The surface that this nanobody covered was a patch of helices and connecting loops, with both hydrophobic and charged side chains, on an antitoxin Xre/MbcA/ParS-like toxin-binding domain-containing protein from Alcaligenaceae. All structures and binding outcomes described here came from computation, not experiment.

Target sequence: MSTTALLEEQRRVKEIARQIFGNEQKTTRWFTTPKERFGGRSPQQMSETTEGLQQVEQLLIALQEGYF

Starting nanobody: QVQLQESGGGLVQAGGSLRLSCAASGSIISISVAGWYRQAPGKEREFVAGISRSGRTQYADSVKGRFTISRDNAKNTVYLQMNSLKPEDTAVYYCAVLETGVENGLYLEESDYDYWGQGTQVTVSS

Residues are numbered sequentially along each chain, not by an antibody scheme. In the starting model, the binder's CDR3 loop lay across target Ile20, Phe21, Leu59, Ala62 and Leu63, while its acidic residues formed salt bridges with target Lys26, Arg29 and Lys35. From CDR2, binder Arg56 reached target Glu65. Each trial was made on the running best, and its replacements were kept only if they improved on it.

## Trial 1: Gly101Ser/Gly105Leu

In CDR3, binder Gly101 made a backbone hydrogen bond with target Ile20, and Gly105 had no steady contact. Gly101Ser/Gly105Leu was predicted to be favorable for binding and became the running best. The pose shifted: Leu105 settled against target Ile20 and Leu63, Ser101 had no steady contact, and binder Leu98 took over from Thr100 against target Phe21. Covering hydrophobic surface or stiffening a glycine-rich loop may have helped, but neither replacement can be credited alone.

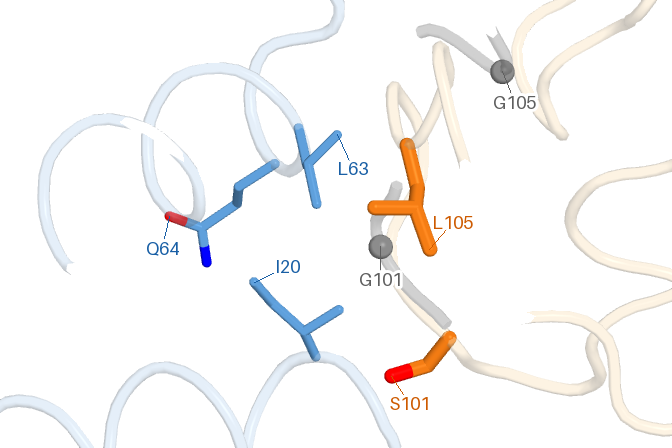
Gly101Ser/Gly105Leu near target Ile20, Leu63 and Gln64, with the old binder laid onto the new pose, old side chains gray, new ones orange and target residues blue. Each close-up shows one of several predicted models, with close polar atoms joined by dashes; the discussion ignores those that don't recur across predictions.

## Trial 2: Tyr107Met/Glu109Lys

Binder Tyr107 rested on target Gly66, Tyr67 and Phe68. Glu109 lay against target Lys35, Glu36 and Arg37, hydrogen bonding to the backbone of the last two. Tyr107Met/Glu109Lys was evaluated for binding, and the prediction was strongly unfavorable. The variant could not be placed reliably. Lysine might have suited target Glu36, but it probably could not accept those hydrogen bonds, and an aromatic ring was lost too.

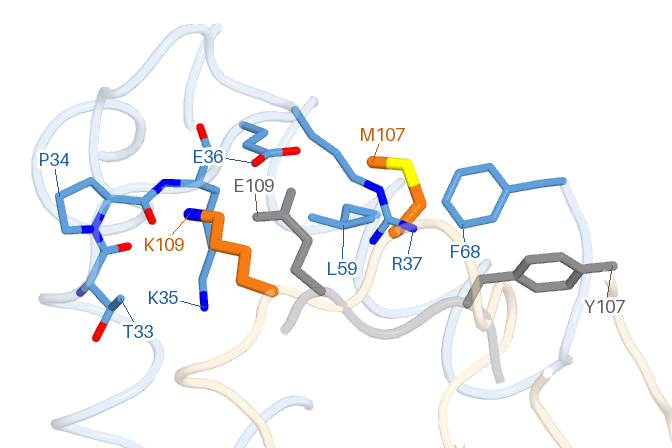
Tyr107Met/Glu109Lys laid onto the earlier pose, near target Lys35, Glu36, Arg37 and Phe68.

## Trial 3: Arg56Asn

Binder Arg56 donated a hydrogen bond to the backbone of target Gly66. The verdict on Arg56Asn was destabilizing for predicted binding. Asn56 made no steady contact, and the pose shifted, parting binder Leu98 from target Phe21. The shorter side chain apparently could not reach far enough to steady this arrangement.

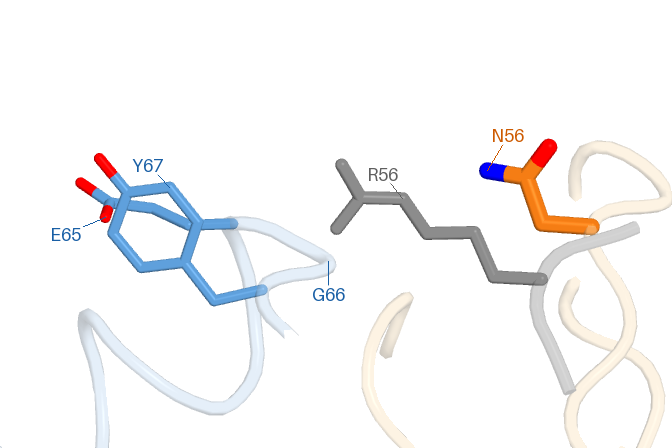
Arg56Asn near target Glu65, Gly66 and Tyr67.

## Trial 4: Ser111Asn

Binder Ser111, in CDR3, hydrogen bonded to target Lys35. Ser111Asn had essentially no predicted effect on binding, and serine stayed. Asn111 leaned against target Thr33 instead, so one modest contact seems to have substituted for another.

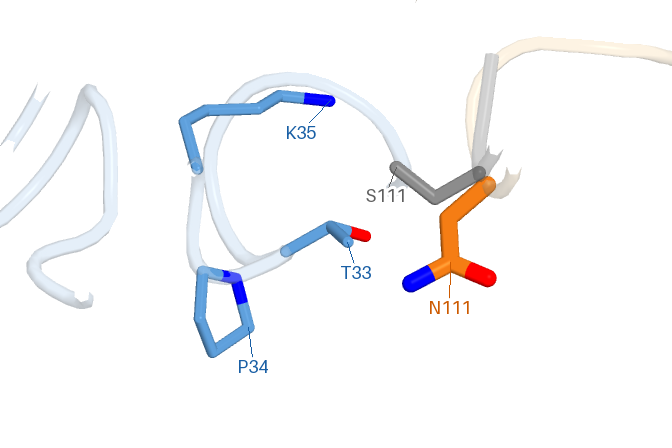
Ser111Asn near target Thr33, Pro34 and Lys35.

## Trial 5: Thr100Ser

Binder Thr100 hydrogen bonded to the backbone of target Ile20. When Thr100Ser was evaluated, the predicted effect on binding was favorable, and it joined the running best. Ser100 kept the same bond, so the contacts did not explain the gain. Removing threonine's methyl group may have eased a tight fit.

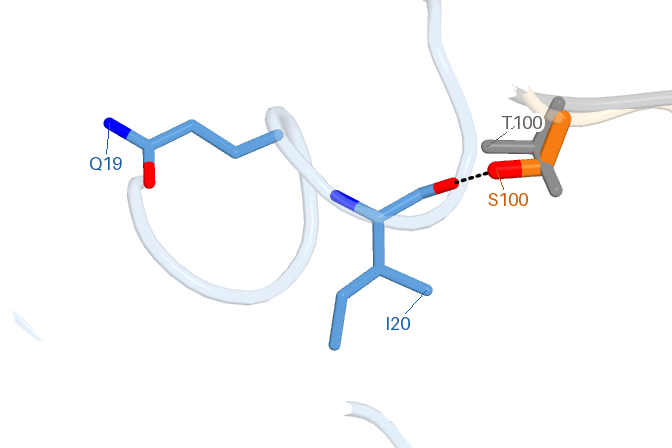
Thr100Ser near target Gln19 and Ile20.

## Trial 6: Glu109Tyr

Binder Glu109 hydrogen bonded to the backbone of target Glu36 and Arg37, despite the like charge of Glu36. Glu109Tyr was judged destabilizing for predicted binding. Tyr109 lay against target Lys35 and Leu59 without those bonds, and binder Leu108 left target Leu63. The carboxylate's grip on the loop backbone was probably worth more than relief from repulsion.

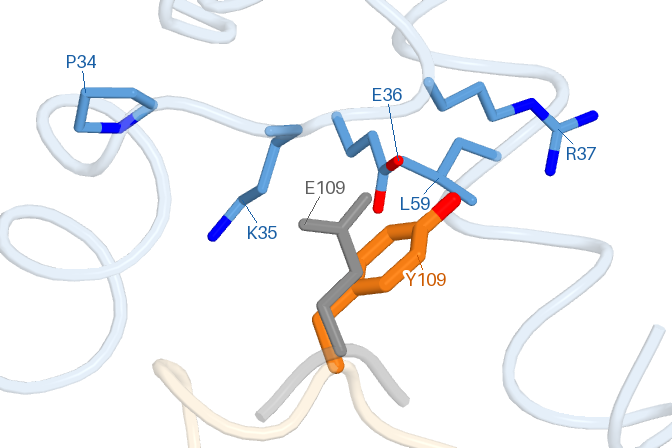
Glu109Tyr near target Lys35, Glu36, Arg37 and Leu59.

## Trial 7: Leu106Ile/Asp114Lys

Binder Leu106 shared a backbone hydrogen bond with target Leu63, and Asp114 formed salt bridges with target Lys26 and Arg29. Leu106Ile/Asp114Lys was predicted to be highly unfavorable for binding. No dependable placement emerged. A lysine facing two positive residues was a likely cause, although isoleucine's branching could also have disturbed the loop.

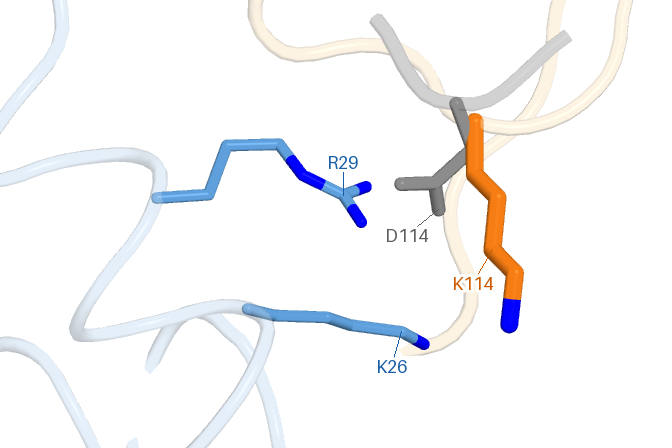
Asp114Lys near target Lys26 and Arg29.

## Trial 8: Arg56Phe/Tyr107Phe

Binder Arg56 now hydrogen bonded to the backbone of target Glu65, and Tyr107 covered target Gly66 to Phe68. On evaluation, Arg56Phe/Tyr107Phe drew an unfavorable binding prediction. Phe56 rested against target Glu65, while Phe107 moved to target Leu63, Gln64 and Glu65. Both side chains had lost their polar groups, and either loss could have mattered.

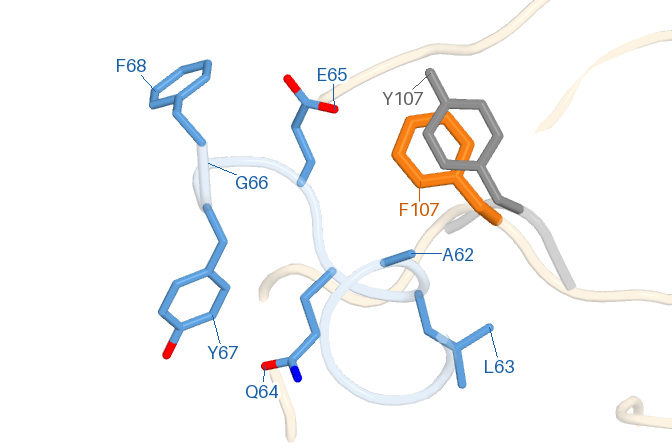
Tyr107Phe near target residues Ala62 to Phe68.

## Trial 9: Ser100Tyr

Binder Ser100 offered its hydroxyl to the backbone of target Ile20. The verdict on Ser100Tyr was severely destabilizing for predicted binding. Tyr100 met target Phe21 and Lys26 but gave up the hydrogen bond, and binder Arg56 and Asn104 lost contacts with target Glu65. Together with trial 5, this suggested a site with room for only a small side chain.

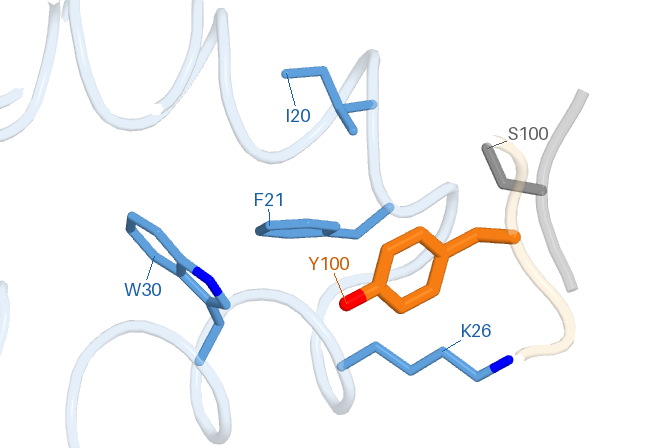
Ser100Tyr near target Ile20, Phe21, Lys26 and Trp30.

## Trial 10: Leu106Ile/Tyr107His

The backbone of binder Leu106 bonded to target Leu63, and Tyr107 spanned target Gly66 to Phe68. Leu106Ile/Tyr107His was expected to be very unfavorable for binding. Ile106 touched target Gly66 and lost the bond, His107 retained only target Phe68, and binder Leu108 lost target Leu63. Branching near the backbone, a smaller and more polar ring, or both may have loosened the loop.

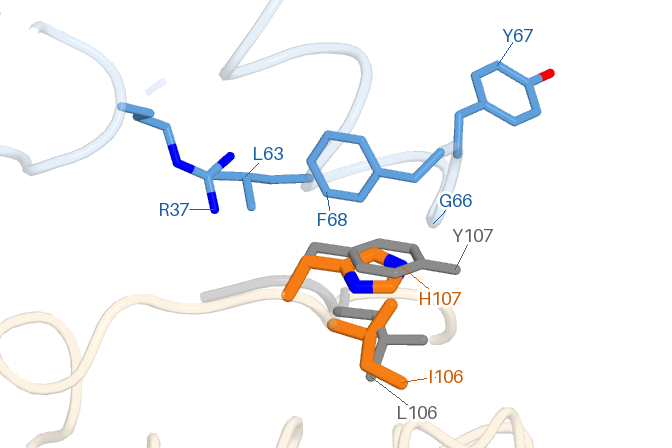
Leu106Ile/Tyr107His near target Arg37, Leu63, Gly66, Tyr67 and Phe68.

## Trial 11: Ile31Ser/Glu99Tyr

Binder Ile31, in CDR1, had no steady target contact, while Glu99 in CDR3 used its backbone to hydrogen bond to target Lys26. Ile31Ser/Glu99Tyr was assessed for binding, and the prediction was favorable, making it the running best. Ser31 also stayed clear of the target, and Tyr99 kept the backbone bond. The contacts did not explain the improvement or reveal which replacement produced it.

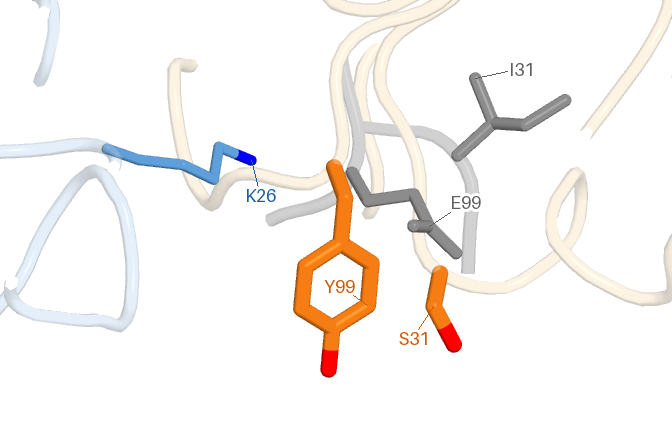
Ile31Ser/Glu99Tyr with target Lys26.

## Trial 12: Tyr107Trp/Leu108Val

In the new running best, binder Tyr107 nestled among target Arg37, Leu59, Ala62, Leu63 and Phe68, with Leu108 also against target Leu63. Tyr107Trp/Leu108Val was judged strongly destabilizing for predicted binding. Trp107 kept only target Leu63 and Phe68, Val108 merely grazed target Phe21, and binder Glu109 lost its bonds to the target backbone. A larger ring beside a shorter neighbor probably fitted this surface poorly.

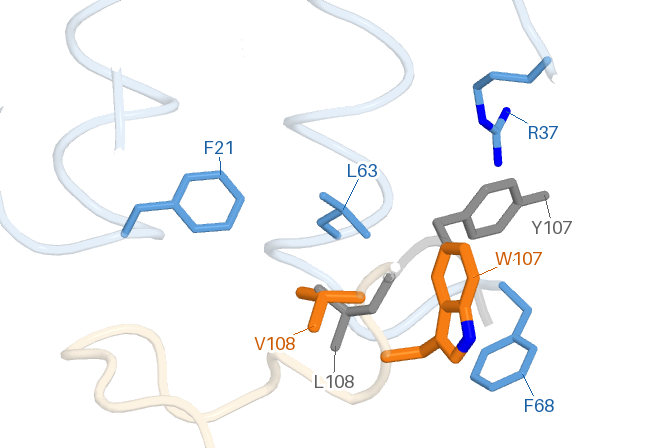
Tyr107Trp/Leu108Val near target Phe21, Arg37, Leu63 and Phe68, with the old binder laid onto the new pose.

## Trial 13: Tyr107Phe/Tyr113Thr

Binder Tyr107 occupied that same site, whereas Tyr113 only brushed target Arg29. Tyr107Phe/Tyr113Thr was predicted to be highly unfavorable for binding. The variant found no convincing position on the target. The missing hydroxyl at 107 may have mattered, or Tyr113 may have supported the shape of CDR3.

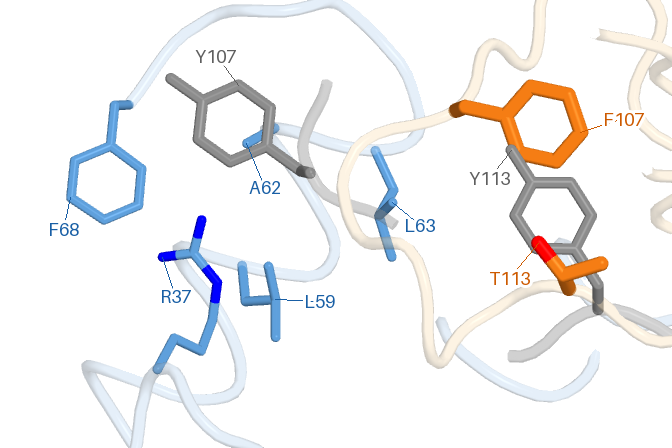
Tyr107Phe/Tyr113Thr laid onto the earlier pose, near target Arg37, Leu59, Ala62, Leu63 and Phe68.

## Trial 14: Ser100Arg/Ser111Tyr

Binder Ser100 now sat against target Phe21, and Ser111 lightly touched target Arg29 and Thr33 to Lys35. Evaluation of Ser100Arg/Ser111Tyr gave a strongly unfavorable binding prediction. No trustworthy model of the complex resulted. Crowding at position 100 would agree with trial 9, although the added bulk at 111 could have contributed.

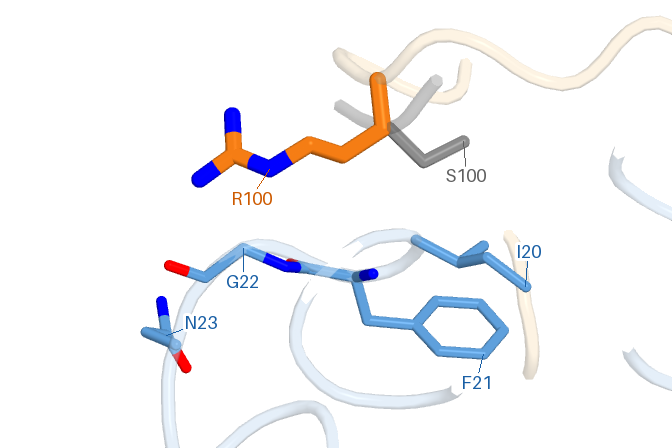
Ser100Arg near target Ile20, Phe21, Gly22 and Asn23.

## Trial 15: Arg56Asn

Binder Arg56 by now made only glancing contact with target Glu65. The verdict on Arg56Asn was neutral for predicted binding, and arginine stayed. Asn56 again had no steady contact. Unlike in trial 3, there was no hydrogen bond to lose, which probably explains why the same replacement fared differently.

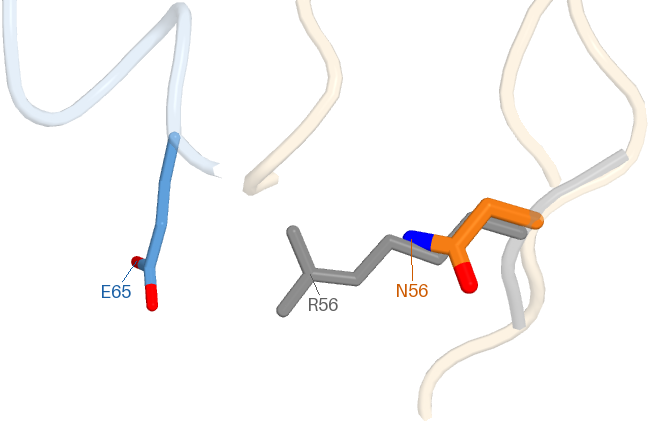
Arg56Asn near target Glu65.

## Trial 16: Tyr107Phe/Tyr113Leu

Binder Tyr107 lay between target Arg37 and the helix bearing Leu63, and Tyr113 skimmed target Arg29. Tyr107Phe/Tyr113Leu was expected to be very unfavorable for binding. Phe107 kept every partner except target Phe68, and Leu113 still skimmed target Arg29. Such small contact changes hardly explained the loss, and the roles of the two tyrosines remained unresolved.

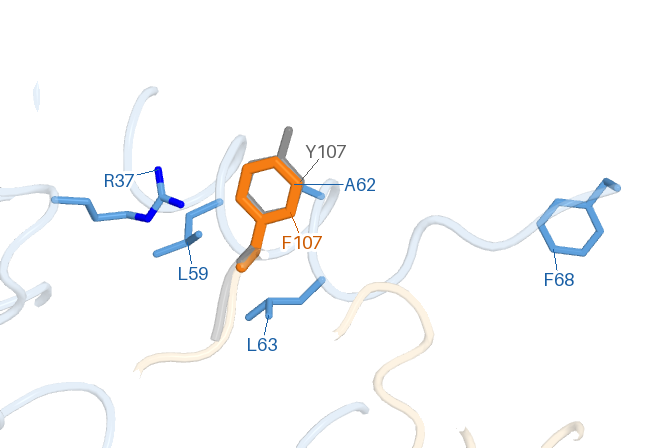
Tyr107Phe near target Arg37, Leu59, Ala62, Leu63 and Phe68.

## Trial 17: Asp112Trp

Binder Asp112 formed a salt bridge with target Lys35. Asp112Trp was evaluated for binding, and the prediction was strongly unfavorable. The binder could no longer be positioned with confidence. This lone replacement showed that the position mattered, presumably through the lost charge pair, the bulk of tryptophan, or both.

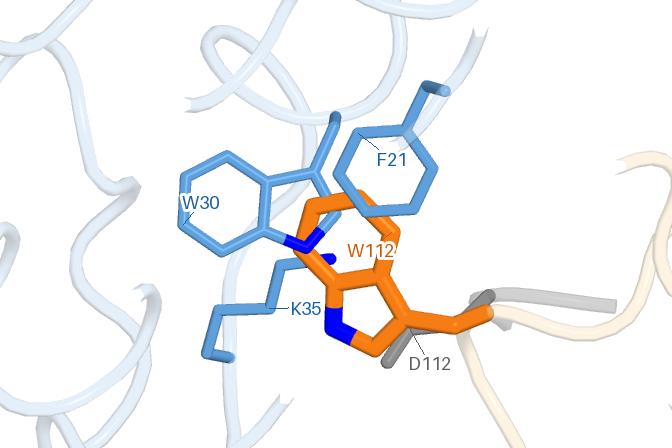
Asp112Trp laid onto the earlier pose, near target Phe21, Trp30 and Lys35.

## Trial 18: Ser101Gly/Ser111Asp

Binder Ser101 now shared a backbone hydrogen bond with target Ile20, and Ser111 sat at the fringe of the target's Lys35 loop. Ser101Gly/Ser111Asp was judged destabilizing for predicted binding. Gly101 only grazed target Ile20, while Asp111 touched target Thr33 without pairing with Lys35. Glycine's flexibility may have cost the bond, though the extra negative charge could also have hurt.

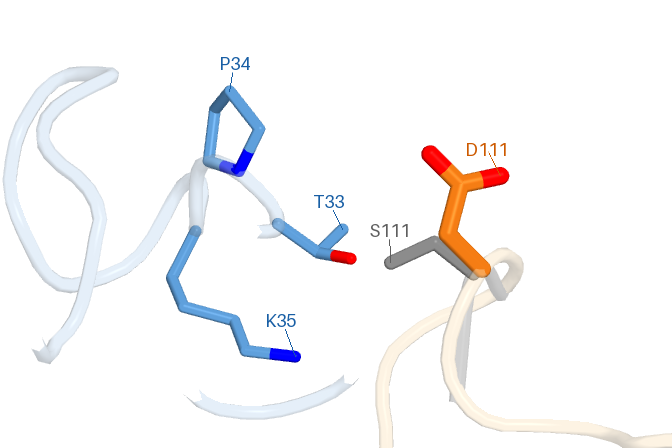
Ser111Asp near target Thr33, Pro34 and Lys35.

## Trial 19: Glu109His/Asp112Tyr

Binder Glu109 held the backbone of target Glu36 and Arg37, and Asp112 paired with target Lys35. Glu109His/Asp112Tyr was predicted to be highly unfavorable for binding. No reliable arrangement was found. Both carboxylates gripping this target loop were gone, and the result agreed with the single replacements in trials 6 and 17.

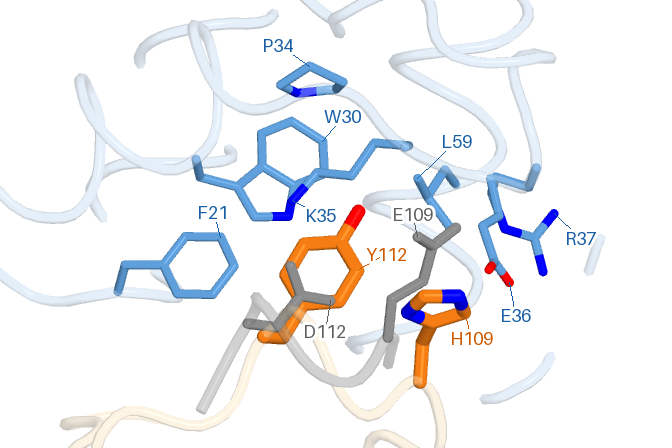
Glu109His/Asp112Tyr laid onto the earlier pose, near target Lys35, Glu36 and Arg37.

## What the predictions favor

The overall best design came from trial 11 and carried Ile31Ser/Glu99Tyr/Thr100Ser/Gly101Ser/Gly105Leu. Its predicted binding was far better than that of the start, with moderate confidence in the modelled interface.

Final nanobody: QVQLQESGGGLVQAGGSLRLSCAASGSIISSSVAGWYRQAPGKEREFVAGISRSGRTQYADSVKGRFTISRDNAKNTVYLQMNSLKPEDTAVYYCAVLYSSVENLLYLEESDYDYWGQGTQVTVSS

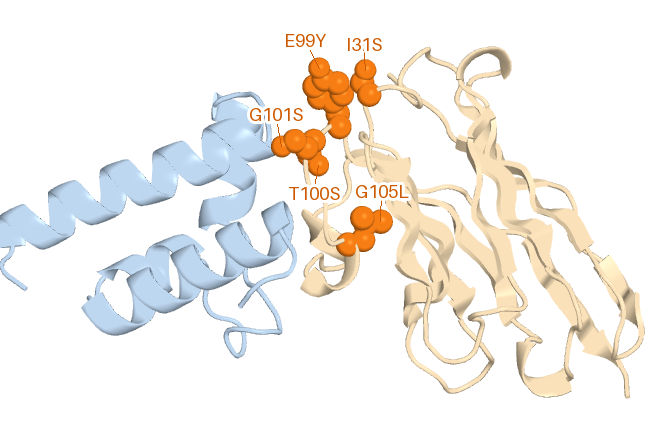
The final complex, with the target pale blue, the binder pale orange and side chains that differ from the start as orange spheres.

CDR3 carried this interface, and the predictions favored a close hydrophobic fit bordered by acidic anchors. Binder Leu98 lay against target Phe21, while Val102, Tyr107 and Leu108 gathered around target Leu63. Backbone hydrogen bonds joined binder Tyr99 to target Lys26, Ser101 to target Ile20, and Glu103 and Asn104 to target Leu63. Position 100 favored a small serine. Every variant that replaced Tyr107 scored a poorer binding prediction, although each also carried a second replacement.

The favored anchors were binder Glu109 on the backbone of target Glu36 and Arg37, Asp112 against target Lys35 and, on less direct evidence, Asp114 against target Lys26 and Arg29. Ser31, Tyr99, Ser101 and Leu105 arrived in pairs, so their individual value was uncertain, and Leu105 had no steady target contact in the final model. Asparagine was tolerated at binder position 111, and at 56 once arginine had lost its hydrogen bond.

The predictions argued against bulk at binder position 100, against trading the acidic anchors for aromatic or positive side chains, and against disturbing Leu106 to Leu108 or, more tentatively, Tyr113.